User: How does a binder cover a surface where greasy side chains run across helices and loops, bordered by charges of both signs? That is the problem posed by this site on a Cullin N-terminal domain-containing protein from Bacillota.

Target: MFETTRTYSEDQYIKKEELRKELSGVVLESVWQQIQEYRRIFRFTPYKEKPYYVTLNPYVIQKLSFCERLLLQYQQRHKEPTHSSTLTQAQRFYIEQQWPCDISETVKCFHIAIPQMYVQLICNTSIHVILRLFFLLQEHKESLLRAAELMLRCEGLCGLGDGELLQSLYRDILIDHQEHDLTYALLRFLEDLQLQISNRMVSLKRKSRQFLTYDAQTLQEVCPAMSLIQAAFYAKHHEAHHYYTIAQCMQEHDVCYETARTSMDGLVALGWYTKEKVGRKFVYYINS

Starting 85-residue minibinder: MDRDEFLREYDRLYDDFKRAYRRLYRLLRERDLTLDDLDYDELYAFFRRFFRFYSSYYDYLYGGGDYDPLDGYDFDEFDFDDFLD

The predicted pose of the binder on its target:
Amino acid sequence: MFETTRTYSEDQYIKKEELRKELSGVVLESVWQQIQEYRRIFRFTPYKEKPYYVTLNPYVIQKLSFCERLLLQYQQRHKEPTHSSTLTQAQRFYIEQQWPCDISETVKCFHIAIPQMYVQLICNTSIHVILRLFFLLQEHKESLLRAAELMLRCEGLCGLGDGELLQSLYRDILIDHQEHDLTYALLRFLEDLQLQISNRMVSLKRKSRQFLTYDAQTLQEVCPAMSLIQAAFYAKHHEAHHYYTIAQCMQEHDVCYETARTSMDGLVALGWYTKEKVGRKFVYYINS
Amino acid sequence: MDRDEFLREYDRLYDDFKRAYRRLYRLLRERDLTLDDLDYDELYAFFRRFFRFYSSYYDYLYGGGDYDPLDGYDFDEFDFDDFLD
């Protein structure tokens, strides 16, 4: 495999029409054939009963990795049960009391009436939960939406089980069921998931900052990596379009330069400030 | 570990993952097999090694535990012939 062909196969999922903009003639057809052979080898087929598949090349795996990172951040902030749910109150209590739950036993207990192929999918923990979710939602069947929420809650992902978020993903998923290669649809789903989680994360950060601006102790509870000095400084200093300095930290907390600098640089590392050089000084300001 | 160092380690991890994935490609192509012919538990363990880098880093930042970003992420240890059983 030539270096150029390797990039097309590993680092993206290009359509032939897009490849035609870069290559032509015999070279185009040769490169396309090598891409298709690569994709055939890395096909993943979650159902025996249906011809649908995705290609798990490094690009797709990387996109799943990014989504998993956002899920971990989101789940830490969204630990509370949602009230907008496809499950009954009794069902949610059962999962909460028994968590971590065995999905297979929970499906039996709740008498969820779905075809066995979907039960096997949601119970197969050797398949990444985001992939299982995608294959459930792409069927575009409301009966599977409840199964998707059940799976997510049993996996401890109650934030994704939020009825508003799950319903949005369900409504937005676009599938041409005449197409057996669902990789392009998966990539669009991952982009939508990333966008929706990121937007909700921004909203949560704004609420947390507003709520926490008056209580350094609460800020440390939400962000345990913050020191007491960092939490106390940030609780008072988070105005948009305002610059903060090491000297200000020194004066307010009666600490030496190195302690103040380490504290302020720590807030940058944790994602609360941006550091910028203005003339001979460093200034700090909030991340938007 | 600061953010720039983390991103450099992630890029290195991704390059190591791709090198291992190229070994898997050659094995499958030589035997006229596909990903569907592999043991899913073994395959997921391989993918999980890559996925869990963020989880370990996140636990380090917020859990206060010890973290060695270079430890335990050697993709060369995978013998893909074991995935065919």

Expert: It has to bury the nonpolar patches while leaving polar groups with partners or water. All structures and binding outcomes here are computed, not measured.

User: Do Y25I, D32I, Y40L and F51L together hurt binding?

Expert: Yes, predicted binding suffers badly, so the starting design remains the incumbent, the best so far. Its Tyr25 rests against target Tyr38, Ile41 and Phe42, and its Asp32 pairs with target Arg40. The variant gives up aromatic surface and that charge, but cannot be placed reliably, so its contacts are unknown.

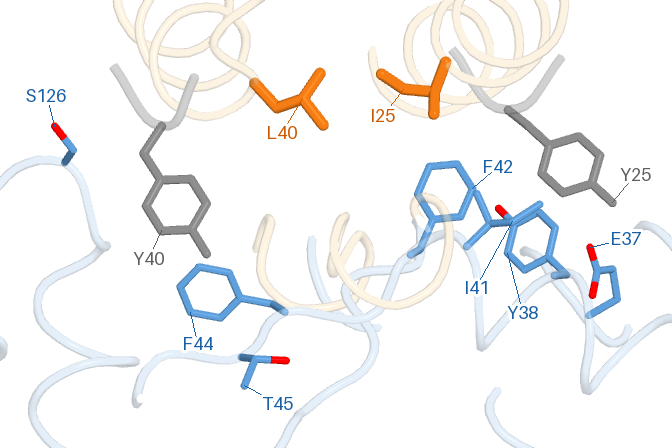
Y25I and Y40L are overlaid on the incumbent's pose near target Ile41, Phe42 and Phe44, with old side chains gray, new ones orange and target residues blue. These views use one predicted model apiece and draw its polar contacts as dashes; some don't hold up in repeat predictions, and the text doesn't count them.

User: Predict which way Y10P, Y25V, Y40W and F51L shift affinity.

Expert: Sharply downward, with no dependable binding mode predicted. In the incumbent, Tyr10 touches target Phe66, and Phe51 sits against target Ile61 and Leu64. Proline may disrupt the binder's first helix, though no mutation is tested alone.

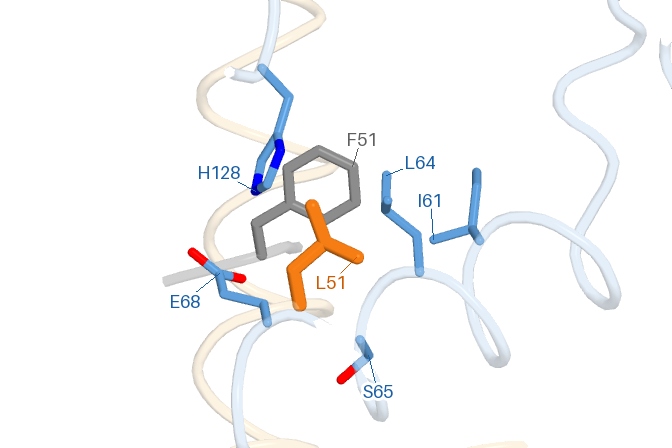
F51L is shown with target Ile61, Leu64, Ser65 and His128.

User: Is weaker binding predicted for R29W, L33V, L35D and D36Y?

Expert: Yes, far weaker binding is predicted, and the placement is uncertain. The incumbent's loop lays Leu35 on target Phe42 and Leu56, while its Asp36 hydrogen-bonds to target Thr45. Burying aspartate where that leucine sits is plausibly costly.

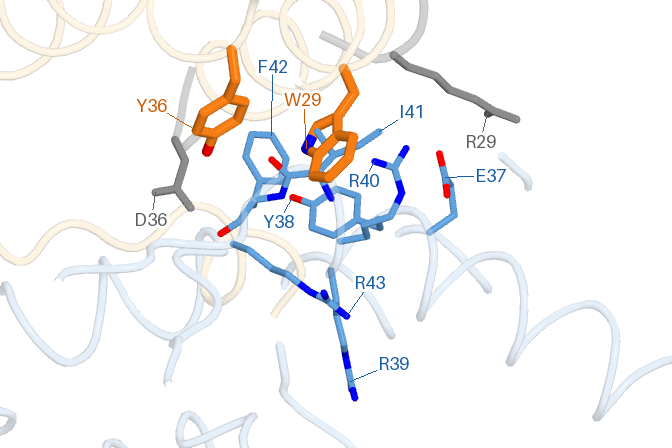
D36Y and R29W are overlaid on the incumbent's pose near target Glu37, Arg40 and Ile41.

User: Is binding better after Y21M, L35D, F51I and S55W, or not?

Expert: Not. It is predicted to be much worse, with no convincing complex. Besides charging the same loop position, this variant removes binder Tyr21, which contacts target Phe42 and Pro58 and hydrogen-bonds to the backbone of target Leu56. Either change could contribute.

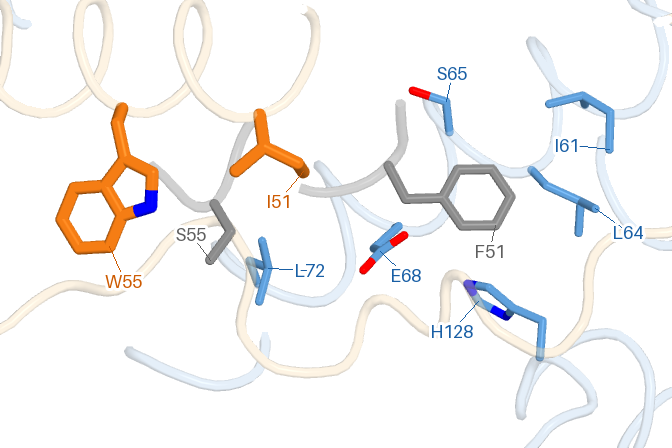
F51I and S55W are overlaid on the incumbent's pose near target Leu64, Glu68 and Leu72.

User: Do L28P, D32E, F50Y and F51G tend to improve or spoil binding?

Expert: They are predicted to spoil it severely, leaving no trustworthy pose. Binder Leu28 normally covers target Ile41, and binder Phe50 and Phe51 cover target Ile61. Proline and glycine could cost both packing and helix stability.

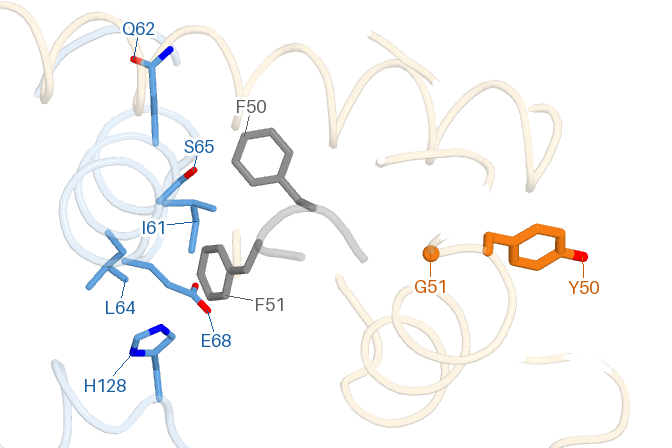
F51G and F50Y are overlaid on the incumbent's pose around target Ile61, Gln62 and Ser65.

User: After Y10F, Y14W, F17W and Y54W, does the binder attach better?

Expert: No, it is expected to attach less well. Binder positions 10 and 17 lose steady contact, and Trp14 lacks the old hydrogen bond to target Asp11. Binder Trp54 leaves target Phe66 and Arg69, touching Gln62 and Ser65. A new salt bridge from binder Asp59 to target Arg69 apparently fails to compensate.

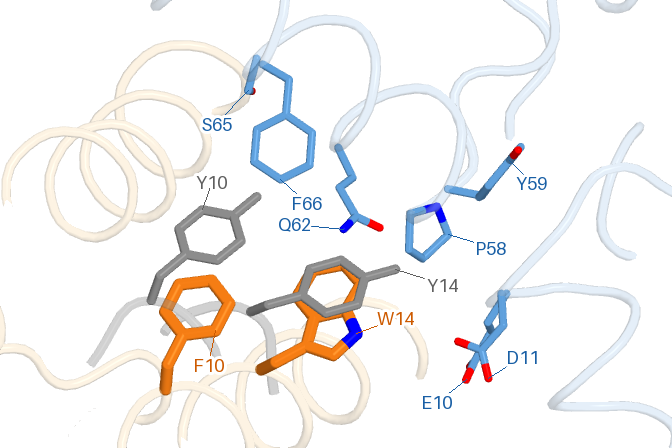
Y14W and Y10F are shown with target Asp11, Pro58 and Phe66.

User: Before I put F17Y, Y44W, Y58L and G63D on the order sheet, do they hurt binding?

Expert: No, they are predicted to help, and this variant becomes the incumbent. In the binder's second helix, Tyr44 reaches only target Ser126 and His128, whereas Trp44 also reaches Phe44, Leu56, Leu64, Ile127 and Leu131. Its larger ring plausibly fills this hydrophobic patch better.

Binder position 58 trades target Gln73 and Gln76 for Phe66 and Arg69, while binder Tyr17 and Asp63 make little or no contact. The pose also shifts, loosening contacts early in the first helix, so tryptophan cannot take sole credit.

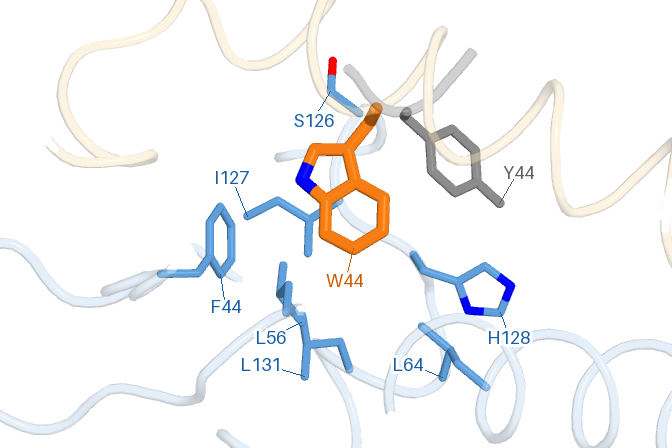
Y44W is shown among target Phe44, Leu56, Ile127, His128 and Leu131.

User: In which direction do K18L, Y21R, R22D and D36E move affinity from there?

Expert: Predicted affinity drops steeply, and no reliable pose emerges. Binder Lys18 and Arg22 normally pair with target Asp11 and Glu10, respectively. Removing one positive charge and reversing the other probably suits that acidic patch poorly.

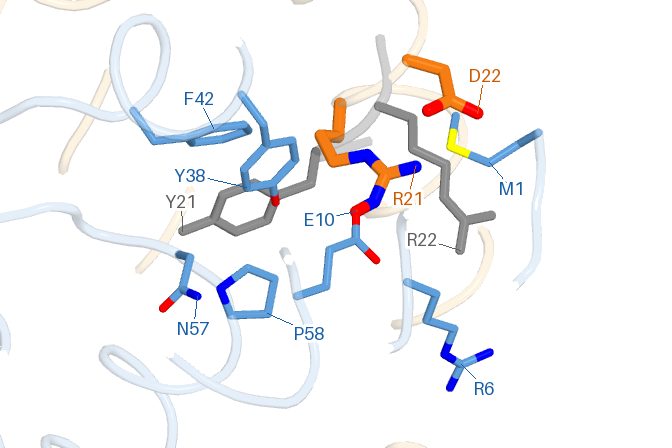
Y21R and R22D are shown with target Arg6, Glu10, Phe42 and Pro58.

User: Should one expect F47Y, F51K, Y54K and Y62F to bind less well than the incumbent?

Expert: Yes, much weaker binding is predicted, with the arrangement unresolved. Binder Phe47 and Phe51 cover target Ile61, and binder Tyr54 meets target Phe66. Lysines there would probably pay heavily for shedding water.

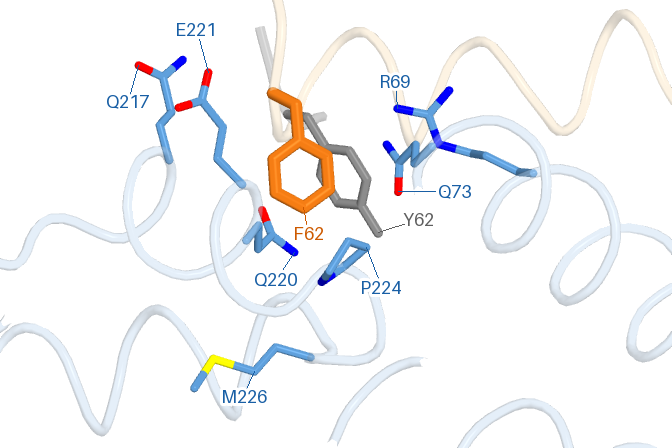
Y62F is overlaid on the incumbent's pose near target Arg69 and Gln73.

User: Is binding better with Y21W, F51L, Y54H and L61R?

Expert: No, it is modelled as worse. Binder Trp21 packs more widely but loses the hydrogen bond to target Leu56, and binder His54 no longer reaches target Phe66. Binder Leu51 keeps the old packing partners and Arg61 has no steady contact, so the first two changes are plausible suspects.

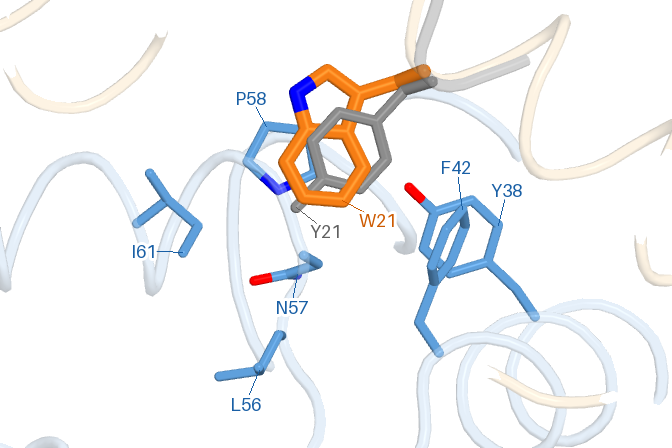
Y21W is shown with target Phe42, Leu56, Pro58 and Ile61.

User: Would Y17E, D32Q, L58F and D63Y improve binding or spoil it?

Expert: They spoil it greatly in the prediction. Neutral Gln32 in the binder loses the salt bridge to target Arg40, and binder Phe58 keeps target Arg69 but leaves Phe66. Neither Glu17 nor Tyr63 of the binder makes steady contact. These changes only partly explain so large a fall.

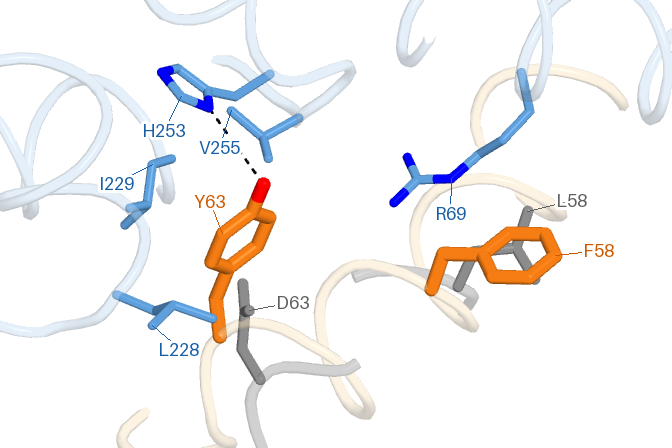
L58F and D63Y are shown near target Arg69, with the old binder overlaid on the new pose.

User: With Y21F, L35I, R48D and D59N, does the binder attach better than before?

Expert: No, computed attachment is weaker. Binder Phe21 keeps its packing but has no hydroxyl to bond with target Leu56. R48D removes a hydrogen bond to the backbone of target Ser126, and D59N the salt bridge to target Arg69. Binder Ile35 preserves its loop contacts, suggesting that the polar losses matter.

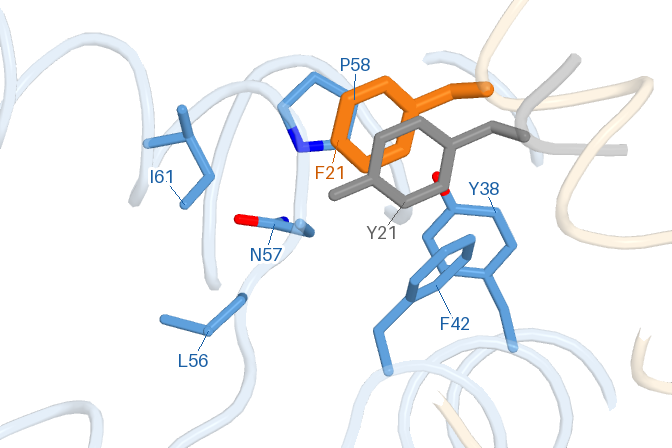
Y21F is shown with target Phe42, Leu56, Asn57 and Pro58.

User: Does binding suffer with K18N, L35I, F47L and F50L?

Expert: Yes, predicted binding suffers heavily, and the pose moves. Binder Asn18 loses the pairing with target Asp11, binder Leu47 falls short of target Leu56, and binder Leu50 only grazes target Ile61. The leucines may be too small to replace these rings.

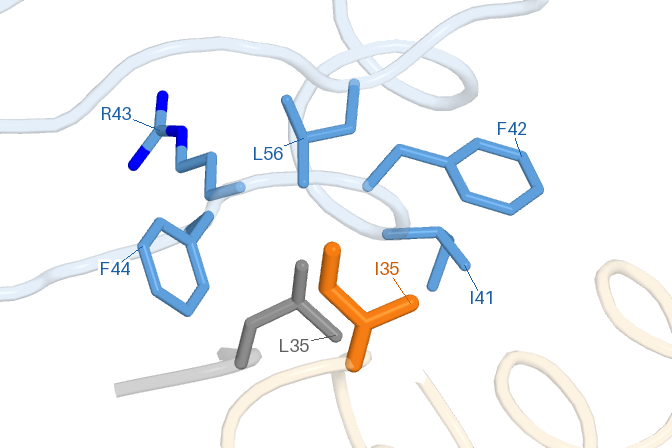
L35I is shown with target Ile41, Phe42, Phe44 and Leu56.

User: Predict how L7E, Y40M, F51M and S55M shift affinity.

Expert: Upward; predicted affinity rises, and this variant becomes the incumbent. Binder Ser55 only brushes target Arg69, whereas Met55 lies against Glu68 and Arg69. Binder Met51 keeps the old partners, adds target Glu68 and hydrogen-bonds through its backbone to target Ser65. Flexible methionines may suit the carbon stretches of those charged side chains, though their effects are not isolated. Binder Met40 retains target Phe44 and Ile127, and binder Glu7 makes no steady contact.

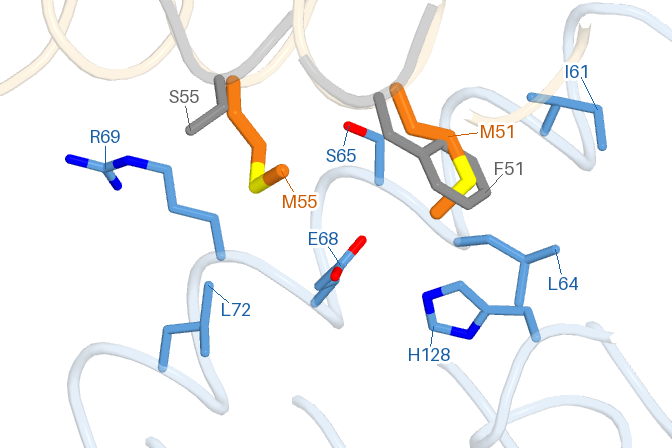
F51M and S55M are shown with target Ser65, Glu68, Arg69 and His128.

User: Is poorer binding expected after Y25W, L35E, W44H and L58I?

Expert: Yes, far poorer binding is predicted, without a credible pose. An acid again replaces binder Leu35, and histidine offers less surface than binder Trp44 to target Phe44, Leu56 and Leu131. Both are plausible causes.

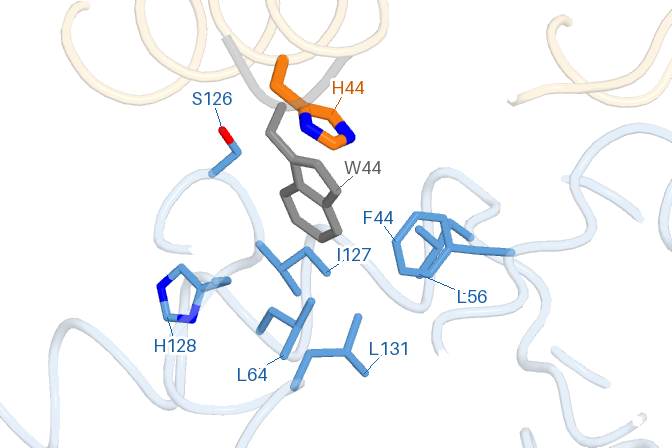
W44H is overlaid on the incumbent's pose among target Phe44, Leu56, His128 and Leu131.

User: Which design is best overall?

Expert: The one carrying F17Y, Y44W, Y58L and G63D plus L7E, Y40M, F51M and S55M. It is predicted to bind far better than the start, with a confidently modelled interface.

Final sequence: MDRDEFEREYDRLYDDYKRAYRRLYRLLRERDLTLDDLDMDELWAFFRRFMRFYMSYLDYLYDGGDYDPLDGYDFDEFDFDDFLD

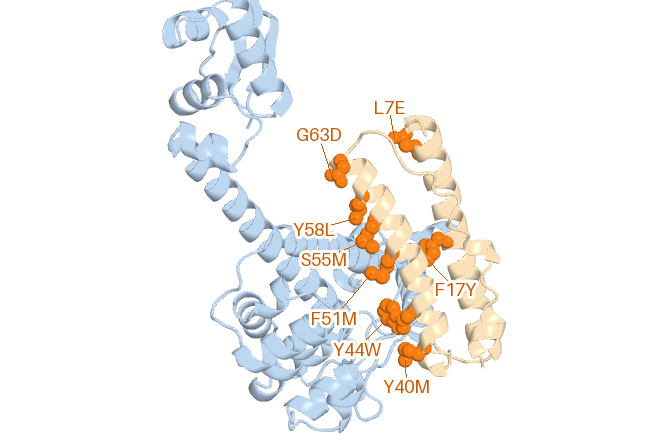
The final complex shows the target in pale blue and the binder in pale orange, with side chains changed from the start as orange spheres.

User: What does this target want from a binder?

Expert: The predictions favor broad hydrophobic coverage. That means binder Tyr21, Tyr25 and Leu35 around target Phe42, a large ring at binder 44 beside target Phe44 and Leu56, and aromatics at binder 47 and 50 over target Ile61. Flexible nonpolar side chains at binder 51 and 55 suit the area around target Glu68, with binder Leu58 against target Phe66.

They also favor polar anchors, with binder Tyr21, Asp36 and Arg48 bonding to the target's backbone. Positive charges at binder 18 and 22 face target Glu10 and Asp11, and acids at binder 32 and 59 face target Arg40 and Arg69.

Because mutations come in groups, each preference is an inference. On that basis, avoid charges at binder 35 and 51, proline or glycine at helical contact positions, smaller side chains at 44, 47 and 50, and loss of the polar anchors.